Side-chain swaps in a minibinder designed against an ImmA/IrrE family metallo-endopeptidase

The target is an ImmA/IrrE family metallo-endopeptidase from Zhihengliuella, possibly one domain of the full protein.

Target sequence: MLVKEAAKLDAEQVLNTYWDGNFPVDVNGIAKKMGVEVFDSILASDISGYIVKRPGEPAEIHVATDHVPTRKRFTVAHELGHFVERTTRAGDDDFGYVEKRGGKRTLQEFYADEFAGHVLMPQKDVDKMGREGKKPFEMAKAFGVSLDAMMVRLRRLHADA

Starting minibinder sequence: SADRRALIALLESMEGEDMLNEEEFERVEALMRRIGRAPAEVRAAYREFKWAWFRARGQEGTGNRPIEREFKRAFRAFLDALRAQ

Computed backbone of the complex, before any changes:
Amino acid sequence: MLVKEAAKLDAEQVLNTYWDGNFPVDVNGIAKKMGVEVFDSILASDISGYIVKRPGEPAEIHVATDHVPTRKRFTVAHELGHFVERTTRAGDDDFGYVEKRGGKRTLQEFYADEFAGHVLMPQKDVDKMGREGKKPFEMAKAFGVSLDAMMVRLRRLHADA
Amino acid sequence: SADRRALIALLESMEGEDMLNEEEFERVEALMRRIGRAPAEVRAAYREFKWAWFRARGQEGTGNRPIEREFKRAFRAFLDALRAQ
Repeated sequence: MLVKEAAKLDAEQVLNTYWDGNFPVDVNGIAKKMGVEVFDSILASDISGYIVKRPGEPAEIHVATDHVPTRKRFTVAHELGHFVERTTRAGDDDFGYVEKRGGKRTLQEFYADEFAGHVLMPQKDVDKMGREGKKPFEMAKAFGVSLDAMMVRLRRLHADA
Repeated sequence: SADRRALIALLESMEGEDMLNEEEFERVEALMRRIGRAPAEVRAAYREFKWAWFRARGQEGTGNRPIEREFKRAFRAFLDALRAQ
């Protein structure tokens, strides 16, 4: 199974199980339902967020408290992607990731970005808004994401078609 | 073992640093993997060191002295556990 296909399937499973169907997608609420704690924290200037998981304890997602809401939402979704990949596919309950500017582009980072896109901007709703004639900036507003994130999403969905 | 001695030497070279960057942490990880099945005390100390590093790196330079102290304690405990073998 390709990494991008796995991220899509996993994001859809998470949404089917935990999402209330409202926009913007409440990723903090989804994380809570999954037993993951989310904190707004003062972080190093080059760090947007991190996740740590210890055996027998809830995972902790920390996001840079001074980032704008759209960026925080994306960071939470990205870290939740790491949690899902590690726990459901790798069977690993003892892990961590630090999201630094200029960090390595590993397969795990690619998975987490794909997962975040599918969770925050579900493909069915992107397609529906497209059929309704919504412009990218209107979609970005509805999904609670930056215009840049919306444009990346639209380009990736087009390439897959 | 040669891998254990190498890891001890690496950690000793880092004792003067306030924080390990990602490349340094990856070198520690790689040597720990080469050692393979370490004694339980070393494995437990490594898990605490790893956890403390992620937290301290995430908050590096913010003045969070308790997190810094936790990392330094975990670093020393890990080095001590390796040396005790």

All structures and binding outcomes described here are computed predictions, not measurements.

The first candidate makes the swap W51Y in the binder's third helix, where tryptophan rests against target V52 and R54. Predicted affinity rises, and this design replaces the starting one as the reference for comparison. Tyrosine keeps both contacts, so they do not explain the gain, though the smaller ring may fit the surface more easily.

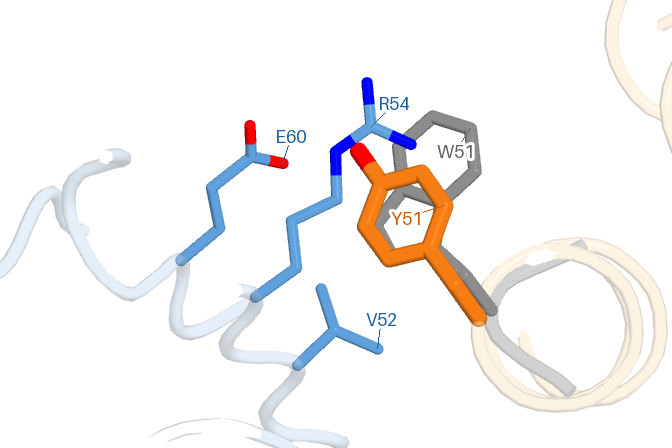
W51Y beside target V52, R54 and E60, with the old side chain in gray, the new one in orange and target residues in blue. In every panel, a dashed line is a polar contact in that particular model; a bond that most other predictions lack is treated as absent in the text.

One turn along that helix, F54N replaces a phenylalanine lying across target V52, G96, Y97 and V98. The modelled interaction gets much weaker. Asparagine retains only V52 and G96, and the salt bridges from binder E22 to target K100 and binder R57 to target D46 disappear. A polar amide probably suits this largely nonpolar patch poorly.

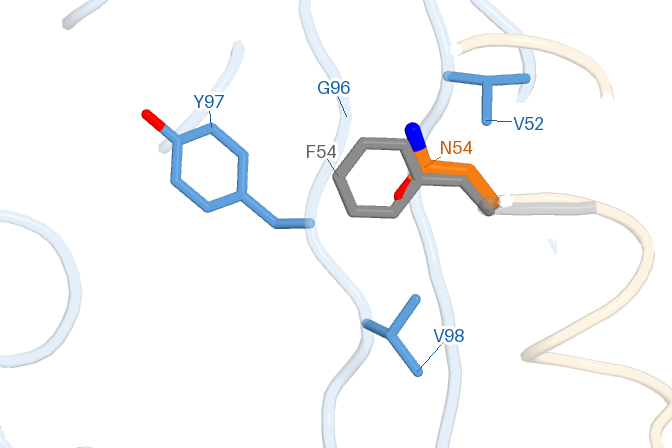
F54N with target V52, G96, Y97 and V98.

E22R, in the second helix, reverses the charge of a glutamate that lies against target K100 and forms a salt bridge with it. The candidate underperforms in silico. Arginine hydrogen-bonds to the backbone of target V98 and pairs with E99, while binder R57 loses target D46 and I47. The new contacts apparently do not make up for those losses and the loss of K100.

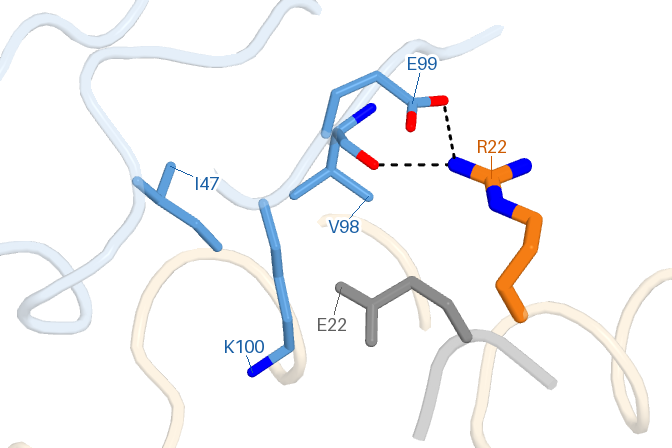
E22R with target V98, E99 and K100.

At the end of the third helix, Q59L removes a glutamine that hydrogen-bonds to target Y50. This candidate ranks far worse. Leucine only grazes target I42, L43 and A44, so a branched, nonpolar side chain may give up polar character here without gaining useful packing.

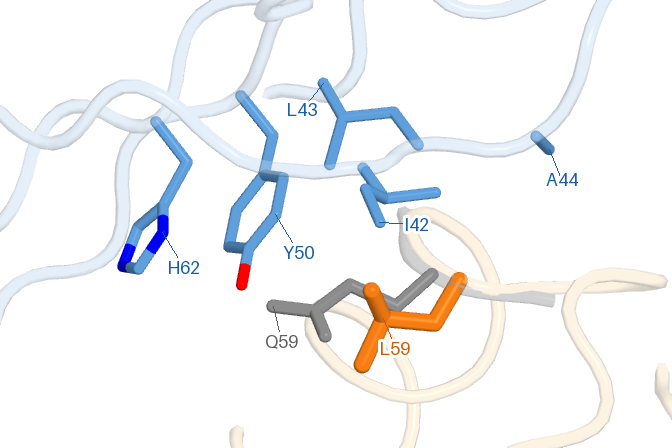
Q59L with target I42, L43, A44 and Y50.

Y51S shrinks the binder tyrosine that covers target V52 and R54. Predicted affinity falls sharply. Serine still meets R54 but no longer reaches V52, and a new salt bridge from binder R55 to target E60 does not rescue the design. Leaving the valine uncovered is a likely cause.

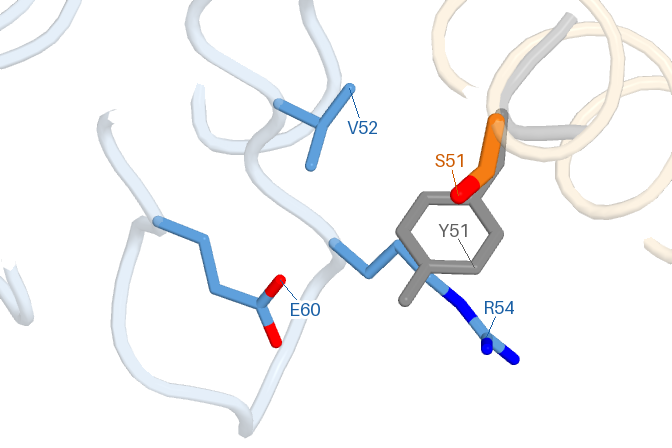
Y51S with target V52, R54 and E60.

E22W puts a large indole in place of the binder glutamate paired with target K100. The swap is predicted to impair binding severely. The binder cannot be placed reliably on the target, so there are no contacts to interpret, although the side chain may be too bulky for this site.

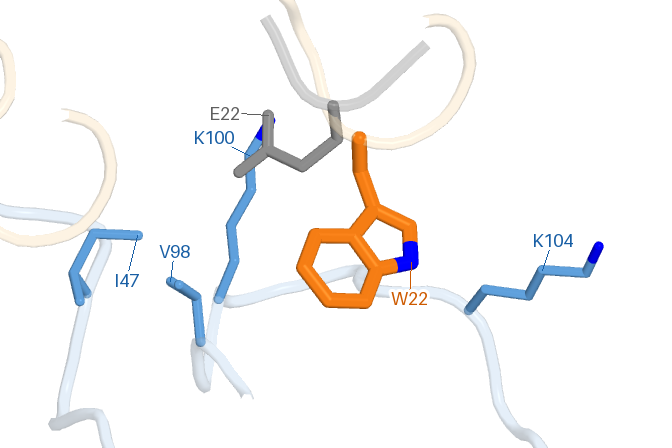
E22W with target I47, V98, K100 and K104.

G58A adds a methyl group to a glycine late in the third helix, whose backbone hydrogen-bonds to that of target A44. The candidate outperforms the reference in silico and takes its place. Alanine preserves the backbone bond and adds contact with target Y50, while binder Q59 loses its hydrogen bond to that tyrosine. The methyl plausibly fills a small gap, and alanine also favors a helix more than glycine does.

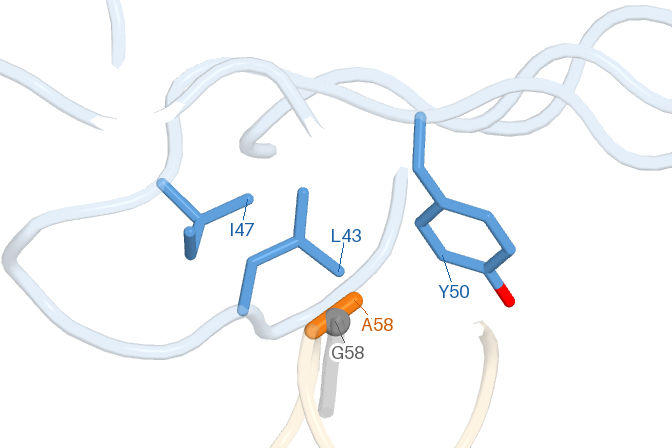
G58A with target L43, I47 and Y50.

The next candidate combines R47K, Y51L, R57L and E60L. In the reference, binder R47 leans on target D94, Y51 covers target V52 and R54, and R57 pairs with target D46 while touching I47 and sitting near the like charge of K100. Binder E60, in the following loop, just brushes target A44. Together the swaps rank far worse, and no dependable binding arrangement emerges. Removing an aromatic ring and a salt bridge at once could be responsible, but the individual effects cannot be separated.

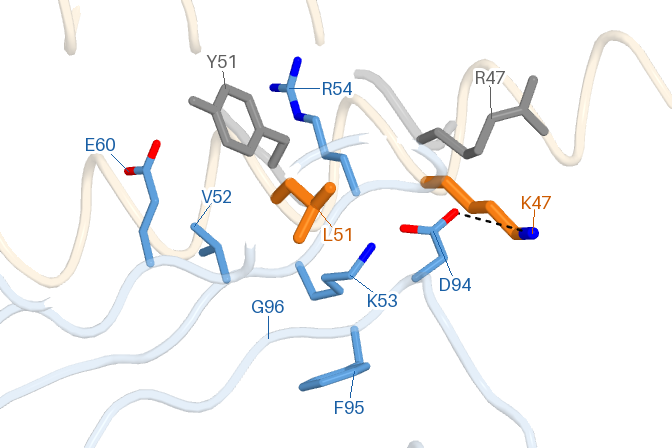
Y51L and R47K with target V52, R54 and D94.

Q59H changes a binder glutamine that now makes only glancing contact with target I42, L43, A44 and Y50. Predicted affinity is essentially unchanged, and the reference stays. Histidine hydrogen-bonds to Y50 and the I42 backbone and rests against L43 and Y50. These gains may be offset elsewhere, as binder K50 loses its bond to the target D94 backbone and binder F54 loses target Y97.

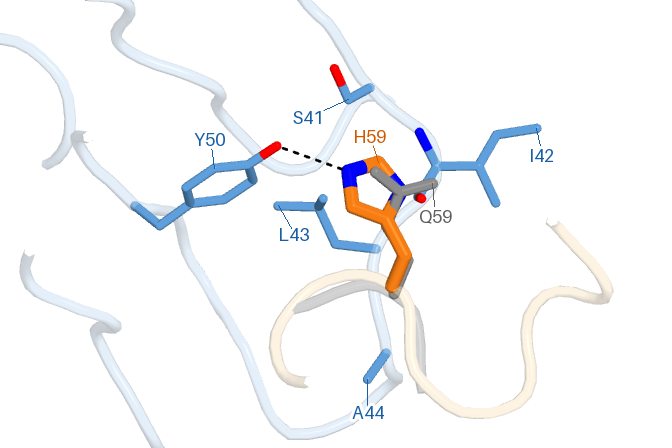
Q59H with target I42, L43, A44 and Y50.

Y51Q exchanges the binder ring over target V52 and R54 for a flexible amide. The modelled interaction gets weaker. Glutamine stays against R54 and hydrogen-bonds to target D94 and the K53 backbone, while binder R47 takes over the D94 salt bridge from binder K50. As with serine, the V52 contact is gone, which suggests that added polar bonds do not replace it.

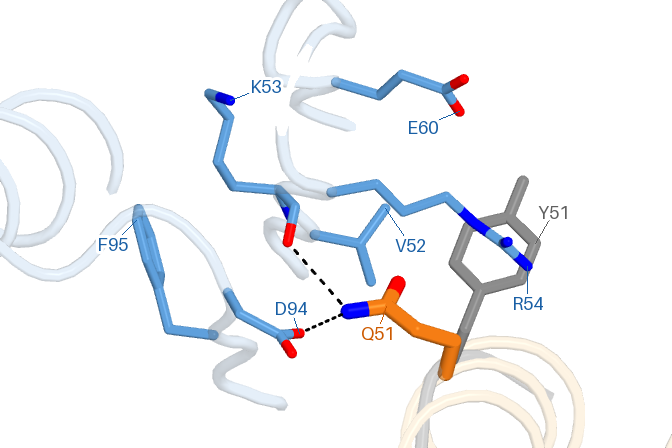
Y51Q with target V52, K53, R54 and D94.

E48D shortens a glutamate in the third helix that forms a salt bridge with target R54. The candidate ranks about level with the reference and is not carried forward. Aspartate makes no lasting contact with the target, so this bridge seems to contribute little.

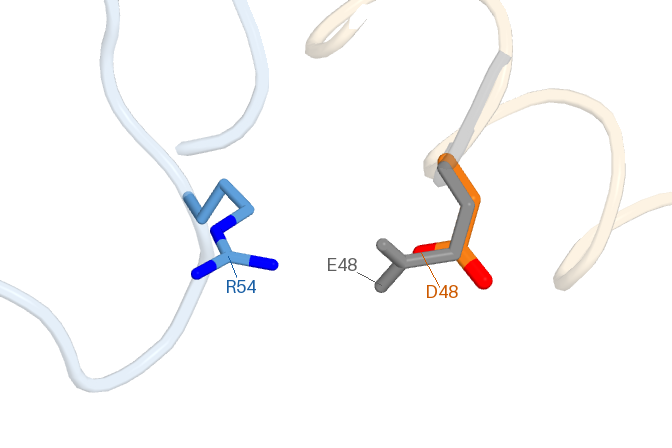
E48D with target R54.

K50I, A58K, Q59N and T62L are then tried together. Binder K50 bonds to both the side chain and backbone of target D94, and A58 meets the target A44 backbone and Y50. Binder Q59 skims target I42 to A44 and Y50, while T62, in the loop, rests on I42 and L43. The combination underperforms badly in silico, leaving the binder's placement uncertain. Lysine may crowd the space that alanine occupies, but no single swap can be blamed.

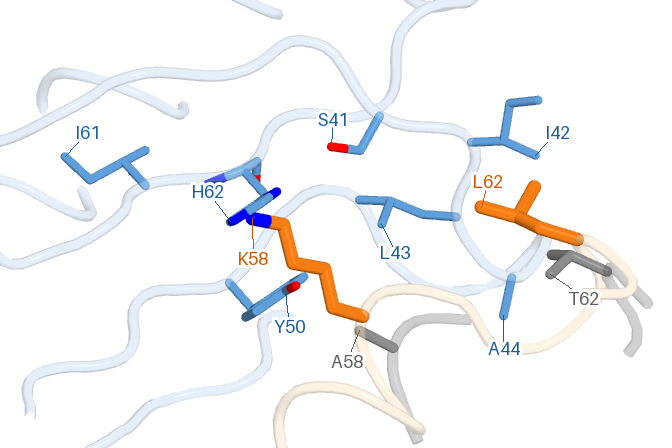
A58K and T62L, laid onto the earlier design's pose, with target I42, L43, A44 and Y50.

F54T puts a small, branched residue where the binder's phenylalanine spans target V52, G96, Y97 and V98. Predicted affinity holds about steady, and the reference is retained. Threonine keeps all of these but Y97, and the salt bridge to target D94 passes from binder K50 to R47. A ring is apparently unnecessary here. Threonine has a methyl group and still reaches V98, which may explain why it is tolerated where asparagine is not.

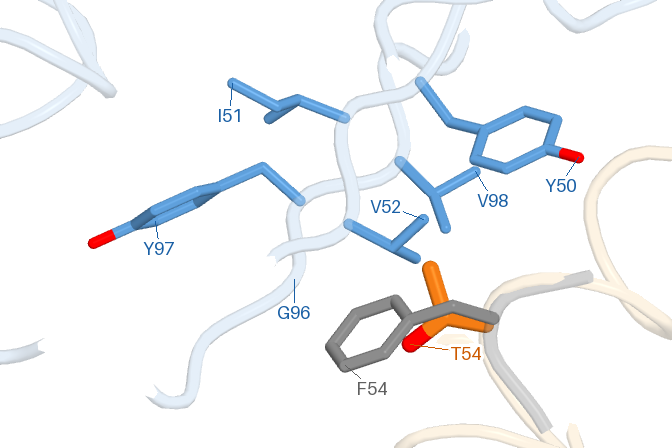
F54T with target V52, G96, Y97 and V98.

E22S trims the binder glutamate that lies against and pairs with target K100. The swap is predicted to impair binding. Serine has no persistent target partner, binder E26 loses its salt bridge with target K104, and binder R57 leaves target I47. Position 22 probably needs enough length to engage K100.

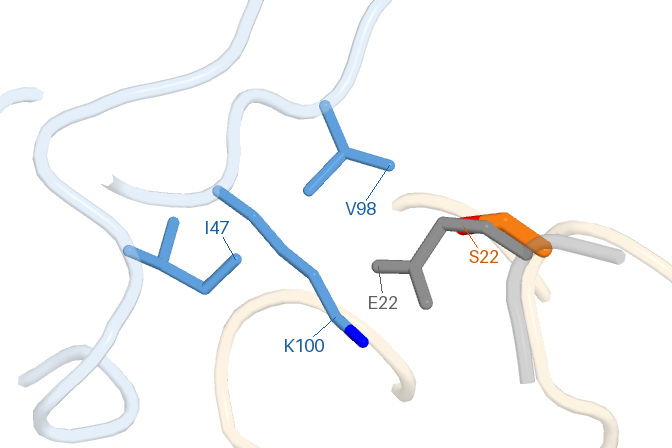
E22S with target I47, V98 and K100.

Another candidate joins E22H and E26Y in the second helix with F54Y and R55L in the third. Beforehand, binder E22 and E26 pair with target K100 and K104 respectively, F54 covers target V52 and G96 to V98, and R55 lies against target Y50. The modelled interaction gets stronger, and all four swaps enter the reference. Binder H22 stays against K100 and hydrogen-bonds to the V98 backbone, while Y54 covers V52, G96 and V98. Binder Y26 only skims V98, and L55 lightly meets Y50 and V52. Target D94 now pairs with binder R47 instead of K50, and binder R57 loses I47. Histidine's mix of packing and hydrogen bonding may help, but the gain belongs to the set as a whole.

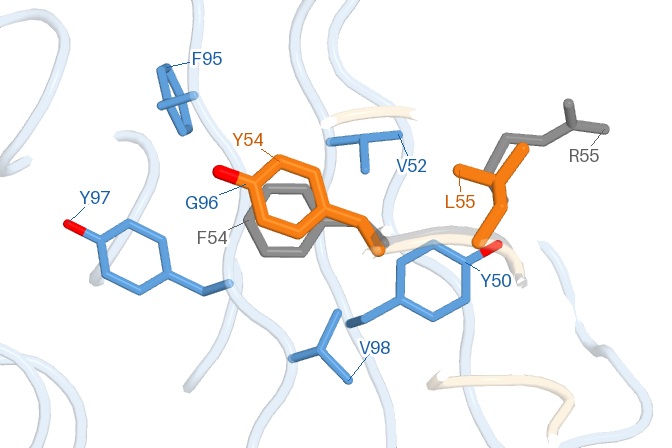
F54Y and R55L with target Y50, V52, G96 and V98.

Y51R introduces a positive charge where the binder's tyrosine meets target V52 and R54. This candidate ranks far worse, although binder Y54 gains a hydrogen bond to the target G96 backbone. The new arginine lies against R54 and loses V52, so charge repulsion probably compounds the loss seen with serine and glutamine.

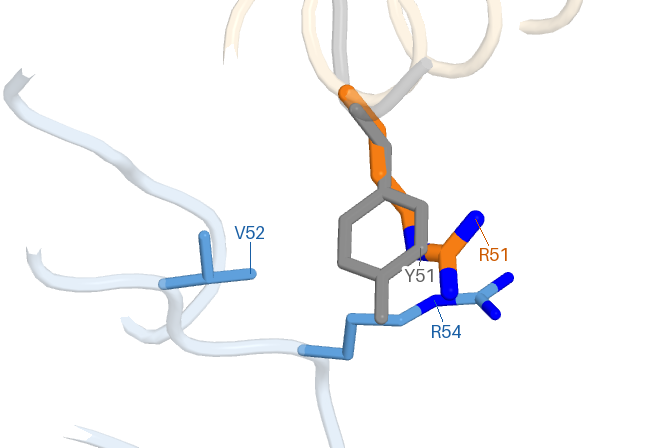
Y51R with target V52 and R54.

R57Q neutralizes the arginine in the third helix that forms a salt bridge with target D46. Predicted affinity falls steeply. Glutamine settles against target V98 instead, and binder E60 picks up a salt bridge with target K100. Neither appears to compensate, which points to the D46 pairing as an important anchor.

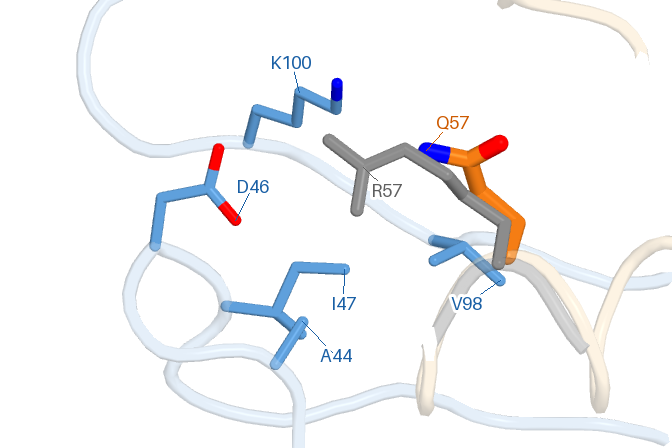
R57Q with target D46, V98 and K100.

A58P replaces the binder alanine that touches target Y50 and shares a backbone hydrogen bond with target A44. The candidate underperforms by a wide margin in silico, and no credible complex is obtained. Proline lacks a backbone amide hydrogen and distorts helices, so it probably disturbs the geometry needed to meet A44.

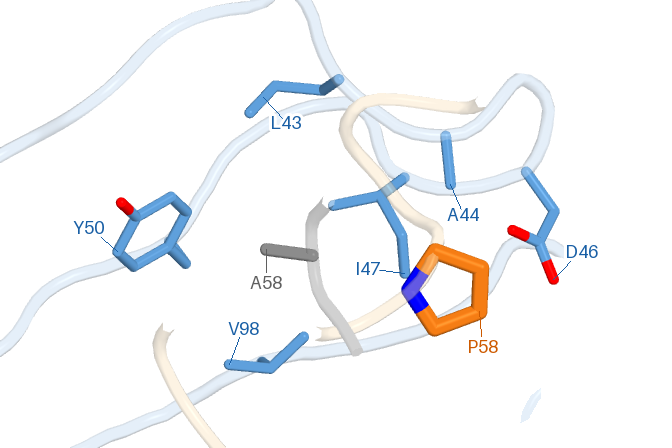
A58P, laid onto the earlier design's pose, with target A44, I47 and Y50.

The best design overall carries W51Y and G58A together with E22H, E26Y, F54Y and R55L. It ranks far better than the starting design, and its interface is predicted with confidence. In this complex, binder E23 supplies a salt bridge to target K100.

Final minibinder sequence: SADRRALIALLESMEGEDMLNHEEFYRVEALMRRIGRAPAEVRAAYREFKYAWYLARAQEGTGNRPIEREFKRAFRAFLDALRAQ

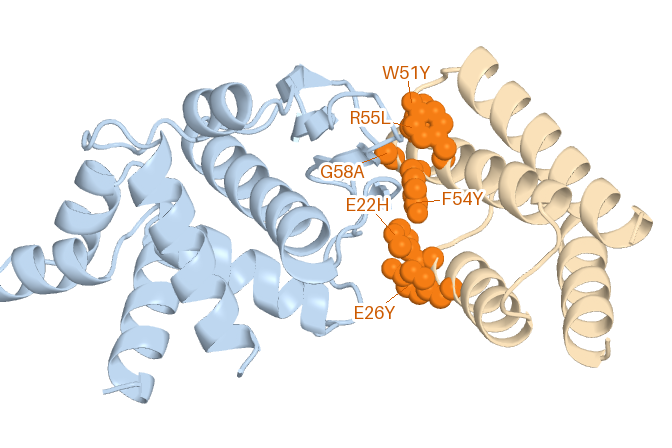
The whole final complex, with the target in pale blue, the binder in pale orange and side chains that differ from the start as orange spheres.

Against this target, the predictions favor a binder whose third helix covers the surface around target Y50, V52, G96 and V98. Binder position 51 does best with an aromatic residue spanning target V52 and R54, with tyrosine preferred to tryptophan. Position 54 appears to need contact with target V52, G96 and V98, which phenylalanine, tyrosine and threonine all provide. Position 57 favors arginine opposite target D46, and position 58 favors alanine, which touches target Y50 while keeping the backbone bond to A44. Position 22 fares best in designs where it stays against target K100, as glutamate and histidine do.

Around these positions, the predictions allow glutamine or histidine at binder position 59 and tolerate losing the salt bridge from binder E48. Target D94 can pair with either binder R47 or K50. Binder T62 rests on target I42 and L43, though its contribution is not tested alone. The predictions argue against serine, glutamine or arginine at binder position 51, asparagine at 54, glutamine at 57, proline at 58, leucine at 59, and arginine, serine or tryptophan at 22.